The target was the TusC homolog of Haemophilus influenzae: MKIAFLFRTSPHGTSISREGLDAILAATAFCEPNDIGIFFIDDGVLNLIDNQQPEIIQQKDFIRTFKLLDLYDVEQRFICTASLQKFKLDNRELILSCEKIDRSLLLEKLNQAGKLFTF

The starting binder was an antibody Fv: VH: EVQLVQSGAEVKKPGSSVKVSCKASGGSFGSSIVSWVRQAPGQGLEWMGGIIPLLDIPNYAQKFQGRVTITADESTSTAYMELSSLRSEDTAVYYCARSRTFSGAKDIWGQGTLVTVSS VL: NFMLTQPHSVSESPGKTVTISCTRSSGSIGKEPVYWYQQRPGSAPTTVIYRNTDRPSGVPDRFSGSIDSSSNSASLTISGLKTEDEADYYCQSFDRPVRQMVFGGGTKLTVL

Antibody residues carry the prefix H: for the heavy chain or L: for the light chain and are numbered sequentially along each; target residues have no prefix. All structures and binding outcomes here were estimated by computation, and none was measured.

The site centred on a helical stretch from R18 to F30. H:I33, H:I52, H:I57 and H:N59 gathered around F30, while H:L54 and H:L55 reached the strand residues F5, F117 and F119. In CDR-H3, H:F102 lay among R18, L21, D61, F62 and T65. From CDR-L3, L:R96 hydrogen-bonded to T28 and L:R99 formed a salt bridge with E32.

The first candidate combined H:I52V, H:I57M and H:F102Y and was predicted to be neutral. In CDR-H2, valine still met A26 and F30, and the longer methionine added I3. Tyrosine left most of the phenylalanine's partners, settling against L25, T65 and L68 and hydrogen-bonding to R64. Gains and losses may have cancelled, and the starting design was kept.

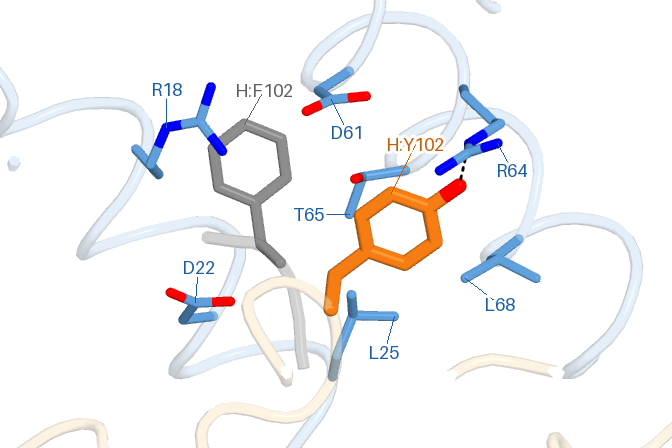
H:F102Y near R18, L25, R64 and T65, with the old side chain gray, the new one orange and target residues blue. These views use one predicted model apiece and draw its polar contacts as dashes; the text follows the consensus of the predictions, so the two can differ.

Pairing H:R100L with L:D54N ranked better. The CDR-H3 arginine had only grazed D22, and leucine made no lasting contact. In CDR-L2, asparagine gave up a salt bridge to R64, but the close approach of L:R51 to R64 also disappeared. Relief of that repulsion between positive charges may have helped, although neither swap was tested alone. Both were carried forward.

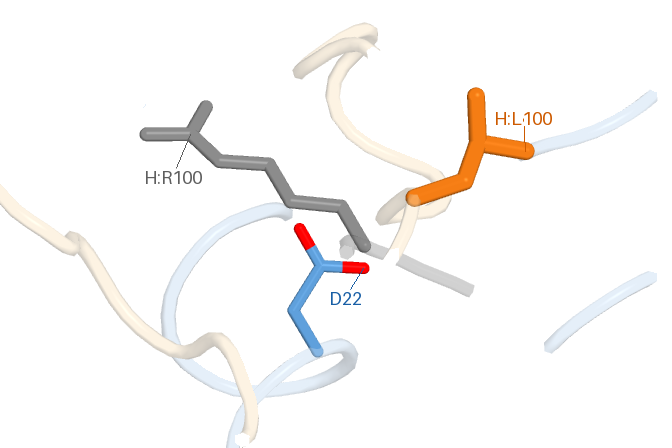
H:R100L beside target D22.

A candidate with H:S31F, H:L55H, H:I57D and L:R96M was far inferior by the score. No reliable pose emerged, so its contacts were unknown. The swaps removed side chains that had hydrogen-bonded to E19 and T28, and put polar groups where hydrophobic ones had met F5, F117 and F30. Any of these could have been costly.

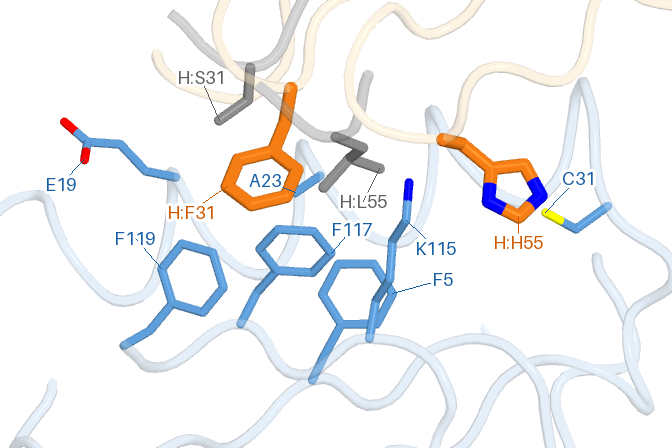
H:S31F and H:L55H with target F5, E19, A23 and F117.

Together, H:S31N, H:G50V, H:I52M and H:I57R were predicted to destabilize the complex greatly. Again the binder could not be placed with confidence. H:G50, H:I52 and H:I57 had all bordered F30, so added bulk or charge around that ring was a plausible cause.

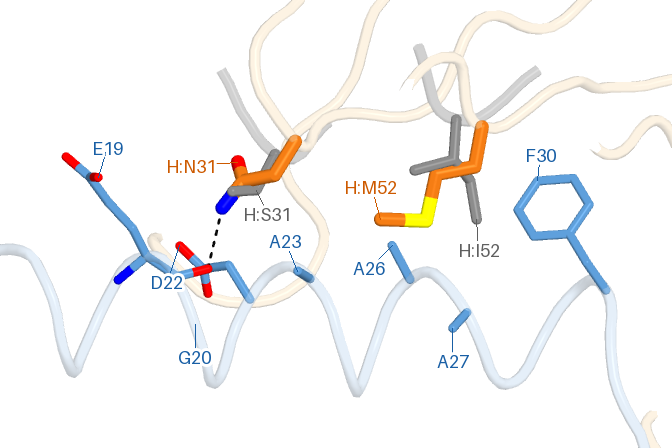
H:S31N and H:I52M with target E19, D22, A26 and F30.

The set H:V34I, H:T101Y, L:E32D and L:F94L ranked level with the best design so far and was not kept. Tyrosine traded threonine's hydrogen bond to D22 for one to Y72 and leaned on L25. Leucine covered A29 as phenylalanine had, while the other swapped residues made little or no contact. Elsewhere, hydrogen bonds to E19 and K115 were lost, perhaps offsetting any gain.

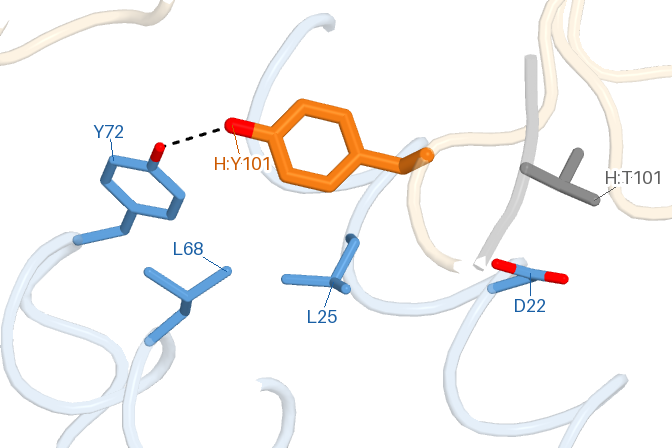
H:T101Y among target D22, L25, L68 and Y72.

H:S31L with L:F94L was predicted to be neutral, so neither was adopted. In CDR-H1, leucine could not reproduce serine's hydrogen bond to the E19 backbone, but it held A23 and reached F117, apparently an even exchange. L:L94 again met A29, suggesting that this small methyl group did not require an aromatic partner.

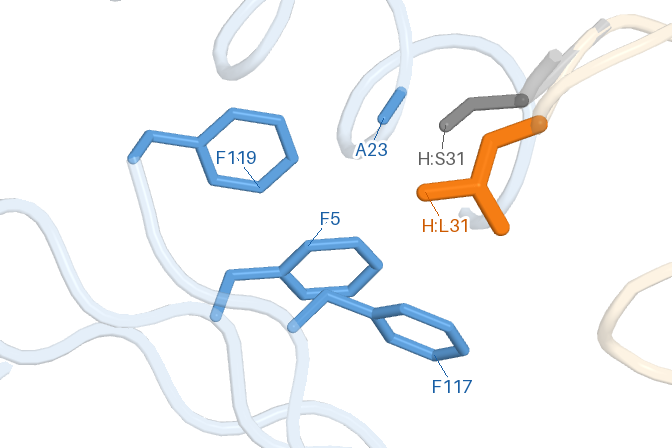
H:S31L near target A23 and F117, with the old binder overlaid on the new pose.

Combining H:I52M, H:I57A, L:E32F and L:R99F ranked far worse and yielded no trustworthy pose. Both isoleucines and L:R99 had rested against F30, and the arginine had also paired with target E32. Reshaping so much of the surface around F30 while removing that charge may have been too disruptive.

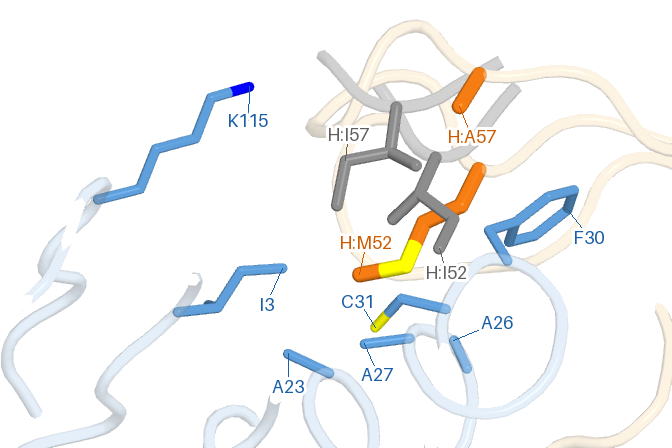
H:I52M and H:I57A around target A26, F30 and C31.

The candidate carrying H:T101Y, L:E32D and L:P33F was probably inferior by the score. Tyrosine lay along L25, A26 and A29, with its backbone bonded to D22. In CDR-L1, where both old residues had only brushed Y72, aspartate hydrogen-bonded to it and phenylalanine reached L68. H:S31 lost touch with D22, but the contacts offered no clear explanation, and the candidate was set aside.

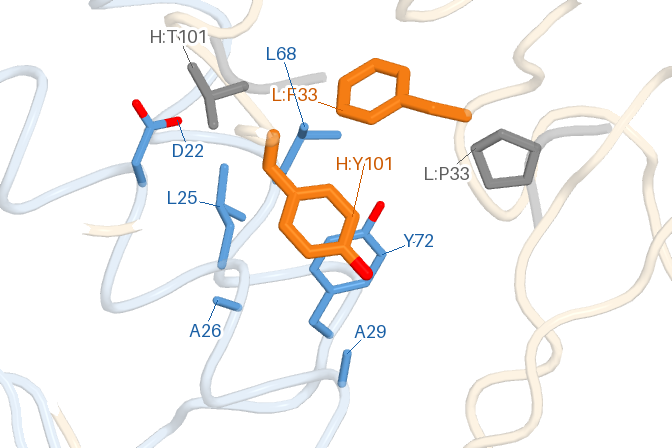
H:T101Y and L:P33F with target L25, A26, A29 and L68.

H:L55M plus H:T101K left the ranking about unchanged and was not retained. Methionine preserved leucine's contacts with F5, F117 and K115 and added A23 and A27, as might suit a flexible hydrophobic chain. Lysine lay against L25 and bonded to D22 through its backbone. Meanwhile, H:S31 lost its hydrogen bond to E19.

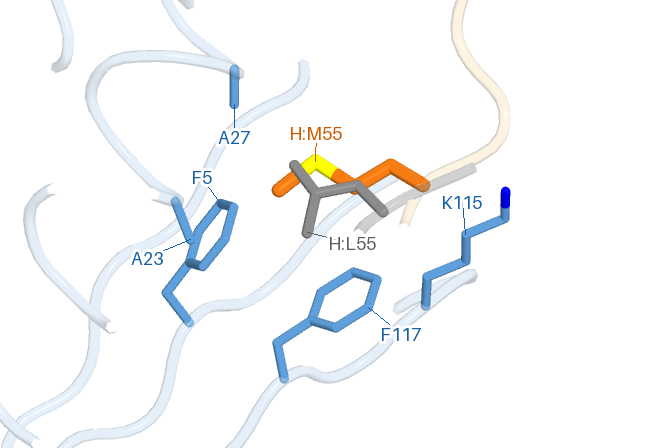
H:L55M among target F5, A23, A27, K115 and F117.

The swaps H:P58A, H:L100Q, H:T101Y and L:F94L were predicted to be slightly beneficial. Tyrosine exchanged threonine's contact with D22 for packing against L25, T65 and L68, a largely nonpolar surface suited to a ring. Alanine stayed at the fringe of F30, glutamine just reached D22, and leucine kept A29. Tyrosine's mixed showing in earlier combinations argued against crediting it alone. All four entered the best design so far.

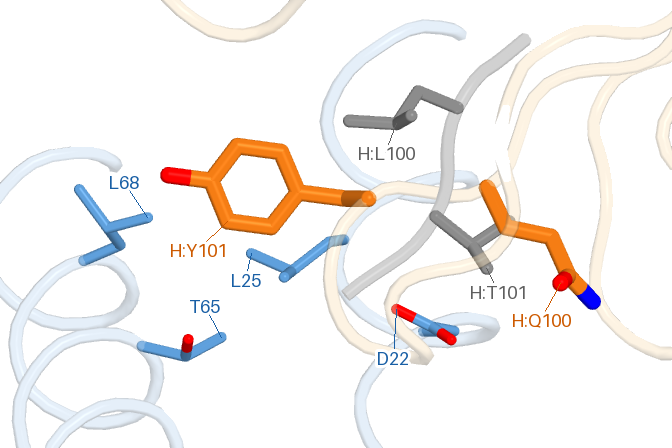
H:T101Y and H:L100Q with target D22, L25, T65 and L68.

On that background, H:F102H, L:E32F and L:R99I ranked about the same and were not kept. Histidine left the phenylalanine's pocket for L25, L68 and Y72. Isoleucine retained F30 but gave up the salt bridge to target E32, and L:F32 found no stable partner. New contacts, including a hydrogen bond from H:Q100 to D22, may have compensated.

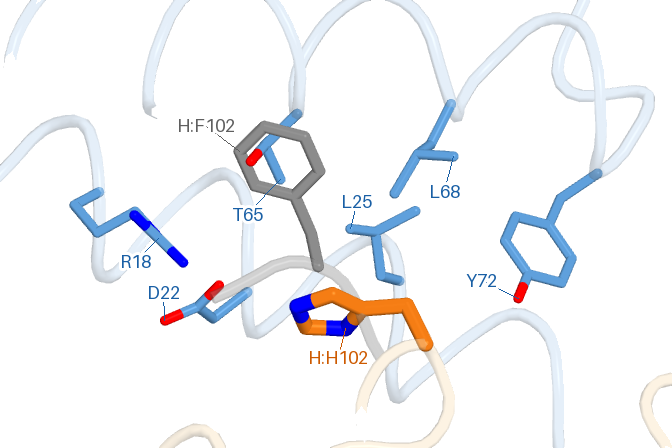
H:F102H near target D22, L25, L68 and Y72, with the old binder overlaid on the new pose.

H:V34I, H:S99H and L:P33F together were predicted to stabilize the complex. Neither heavy-chain position held the target before or after, whereas phenylalanine reached L68, which proline had not. H:Y101 shifted from T65 toward A26 and A29, and H:F102 gained L21, although H:S31 lost its bond to E19. Broader hydrophobic packing may have helped. However, L:P33F had also met L68 in a probably inferior candidate, so the surrounding residues likely mattered. All three swaps were carried forward.

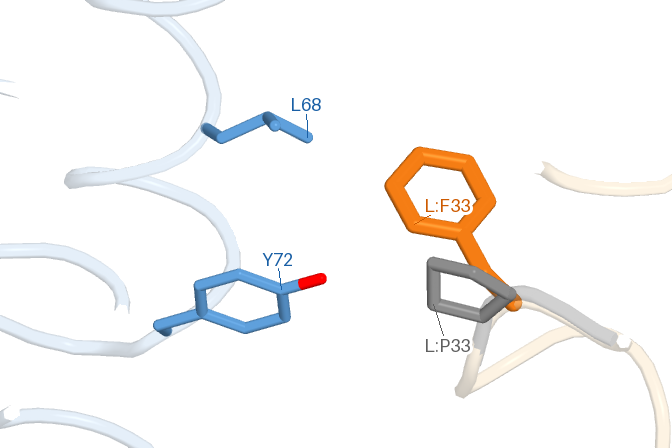
L:P33F beside target L68 and Y72.

H:F102Y with L:R99N was comparable by the score, leaving the best design so far unchanged. Tyrosine again abandoned the pocket, this time for L25 and Y72. Asparagine kept only F30, losing the salt bridge. Hydrogen bonds gained from H:S31 to E19 and from H:S103 to R18 may have balanced these losses.

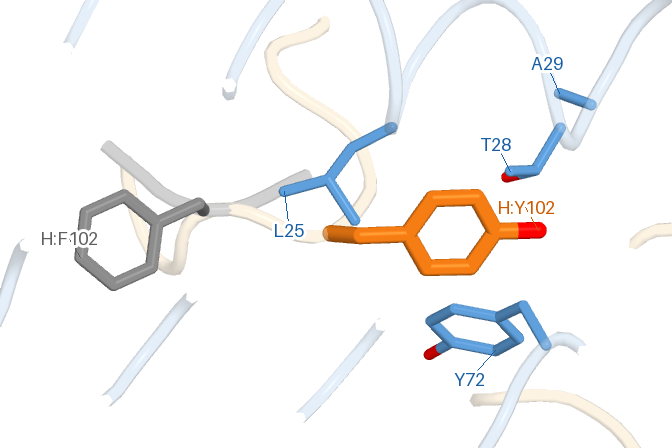
H:F102Y near target L25 and Y72, with the old binder overlaid on the new pose.

The pair H:G50I and L:K31E was predicted to be strongly deleterious. Isoleucine pressed against F30, which glycine had scarcely reached, while H:I33 and H:I52 both lost that ring. The new side chain may have crowded out better partners, consistent with the earlier candidate containing H:G50V. The light-chain swap lost only a faint contact with Y72, but its charge reversal could also have contributed.

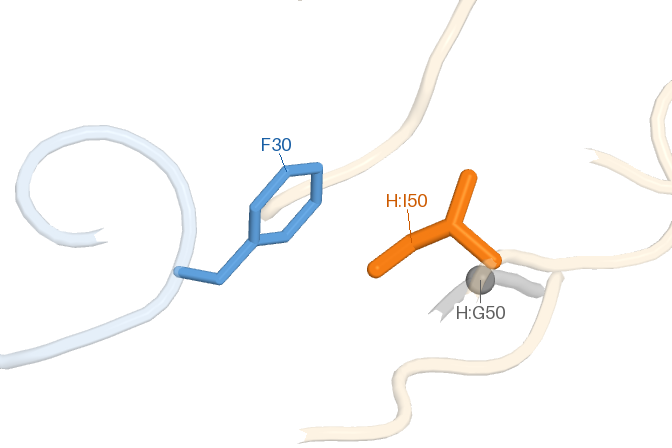
H:G50I beside target F30.

The best design overall came from the twelfth candidate and ranked far better than the start. It carried H:V34I, H:P58A, H:S99H, H:R100Q, H:T101Y, L:P33F, L:D54N and L:F94L.

Its sequence was: VH: EVQLVQSGAEVKKPGSSVKVSCKASGGSFGSSIISWVRQAPGQGLEWMGGIIPLLDIANYAQKFQGRVTITADESTSTAYMELSSLRSEDTAVYYCARHQYFSGAKDIWGQGTLVTVSS VL: NFMLTQPHSVSESPGKTVTISCTRSSGSIGKEFVYWYQQRPGSAPTTVIYRNTNRPSGVPDRFSGSIDSSSNSASLTISGLKTEDEADYYCQSLDRPVRQMVFGGGTKLTVL

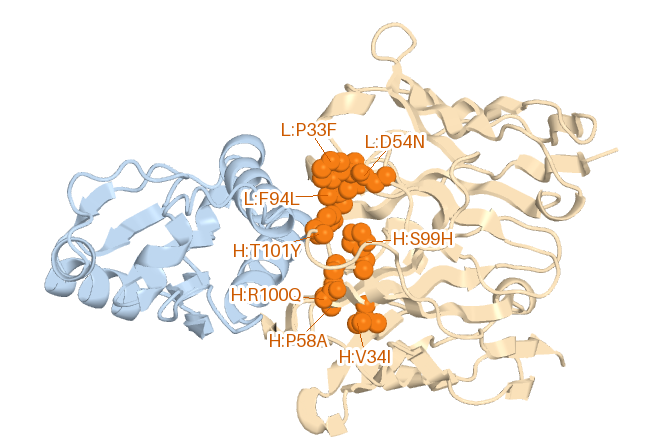
The final complex, with the target pale blue, the binder pale orange and side chains that differ from the start as orange spheres.

The predictions favored hydrophobic cover along the target helix, with branched aliphatic side chains at H:33, H:52 and H:57 around F30 and glycine at H:50 apparently leaving room for the ring. Leucines at H:54 and H:55 covered the strand phenylalanines, with methionine tolerated at H:55. Aromatic rings at H:101 and L:33 covered L25, A26, A29 and L68, although their predicted value depended on the accompanying swaps, and leucine sufficed at L:94.

The favored design also kept H:F102 in its pocket, hydrogen bonds from H:S103 to D22 and from L:R96 to T28, and the L:R99 salt bridge to E32, though H:F102 and L:R99 were replaceable in some combinations. The predictions argued mainly against disturbing the surroundings of F30. Bulk at H:50, methionine at H:52, and charged or very small residues at H:57 appeared only in candidates that ranked far worse, although none of these swaps was tested alone.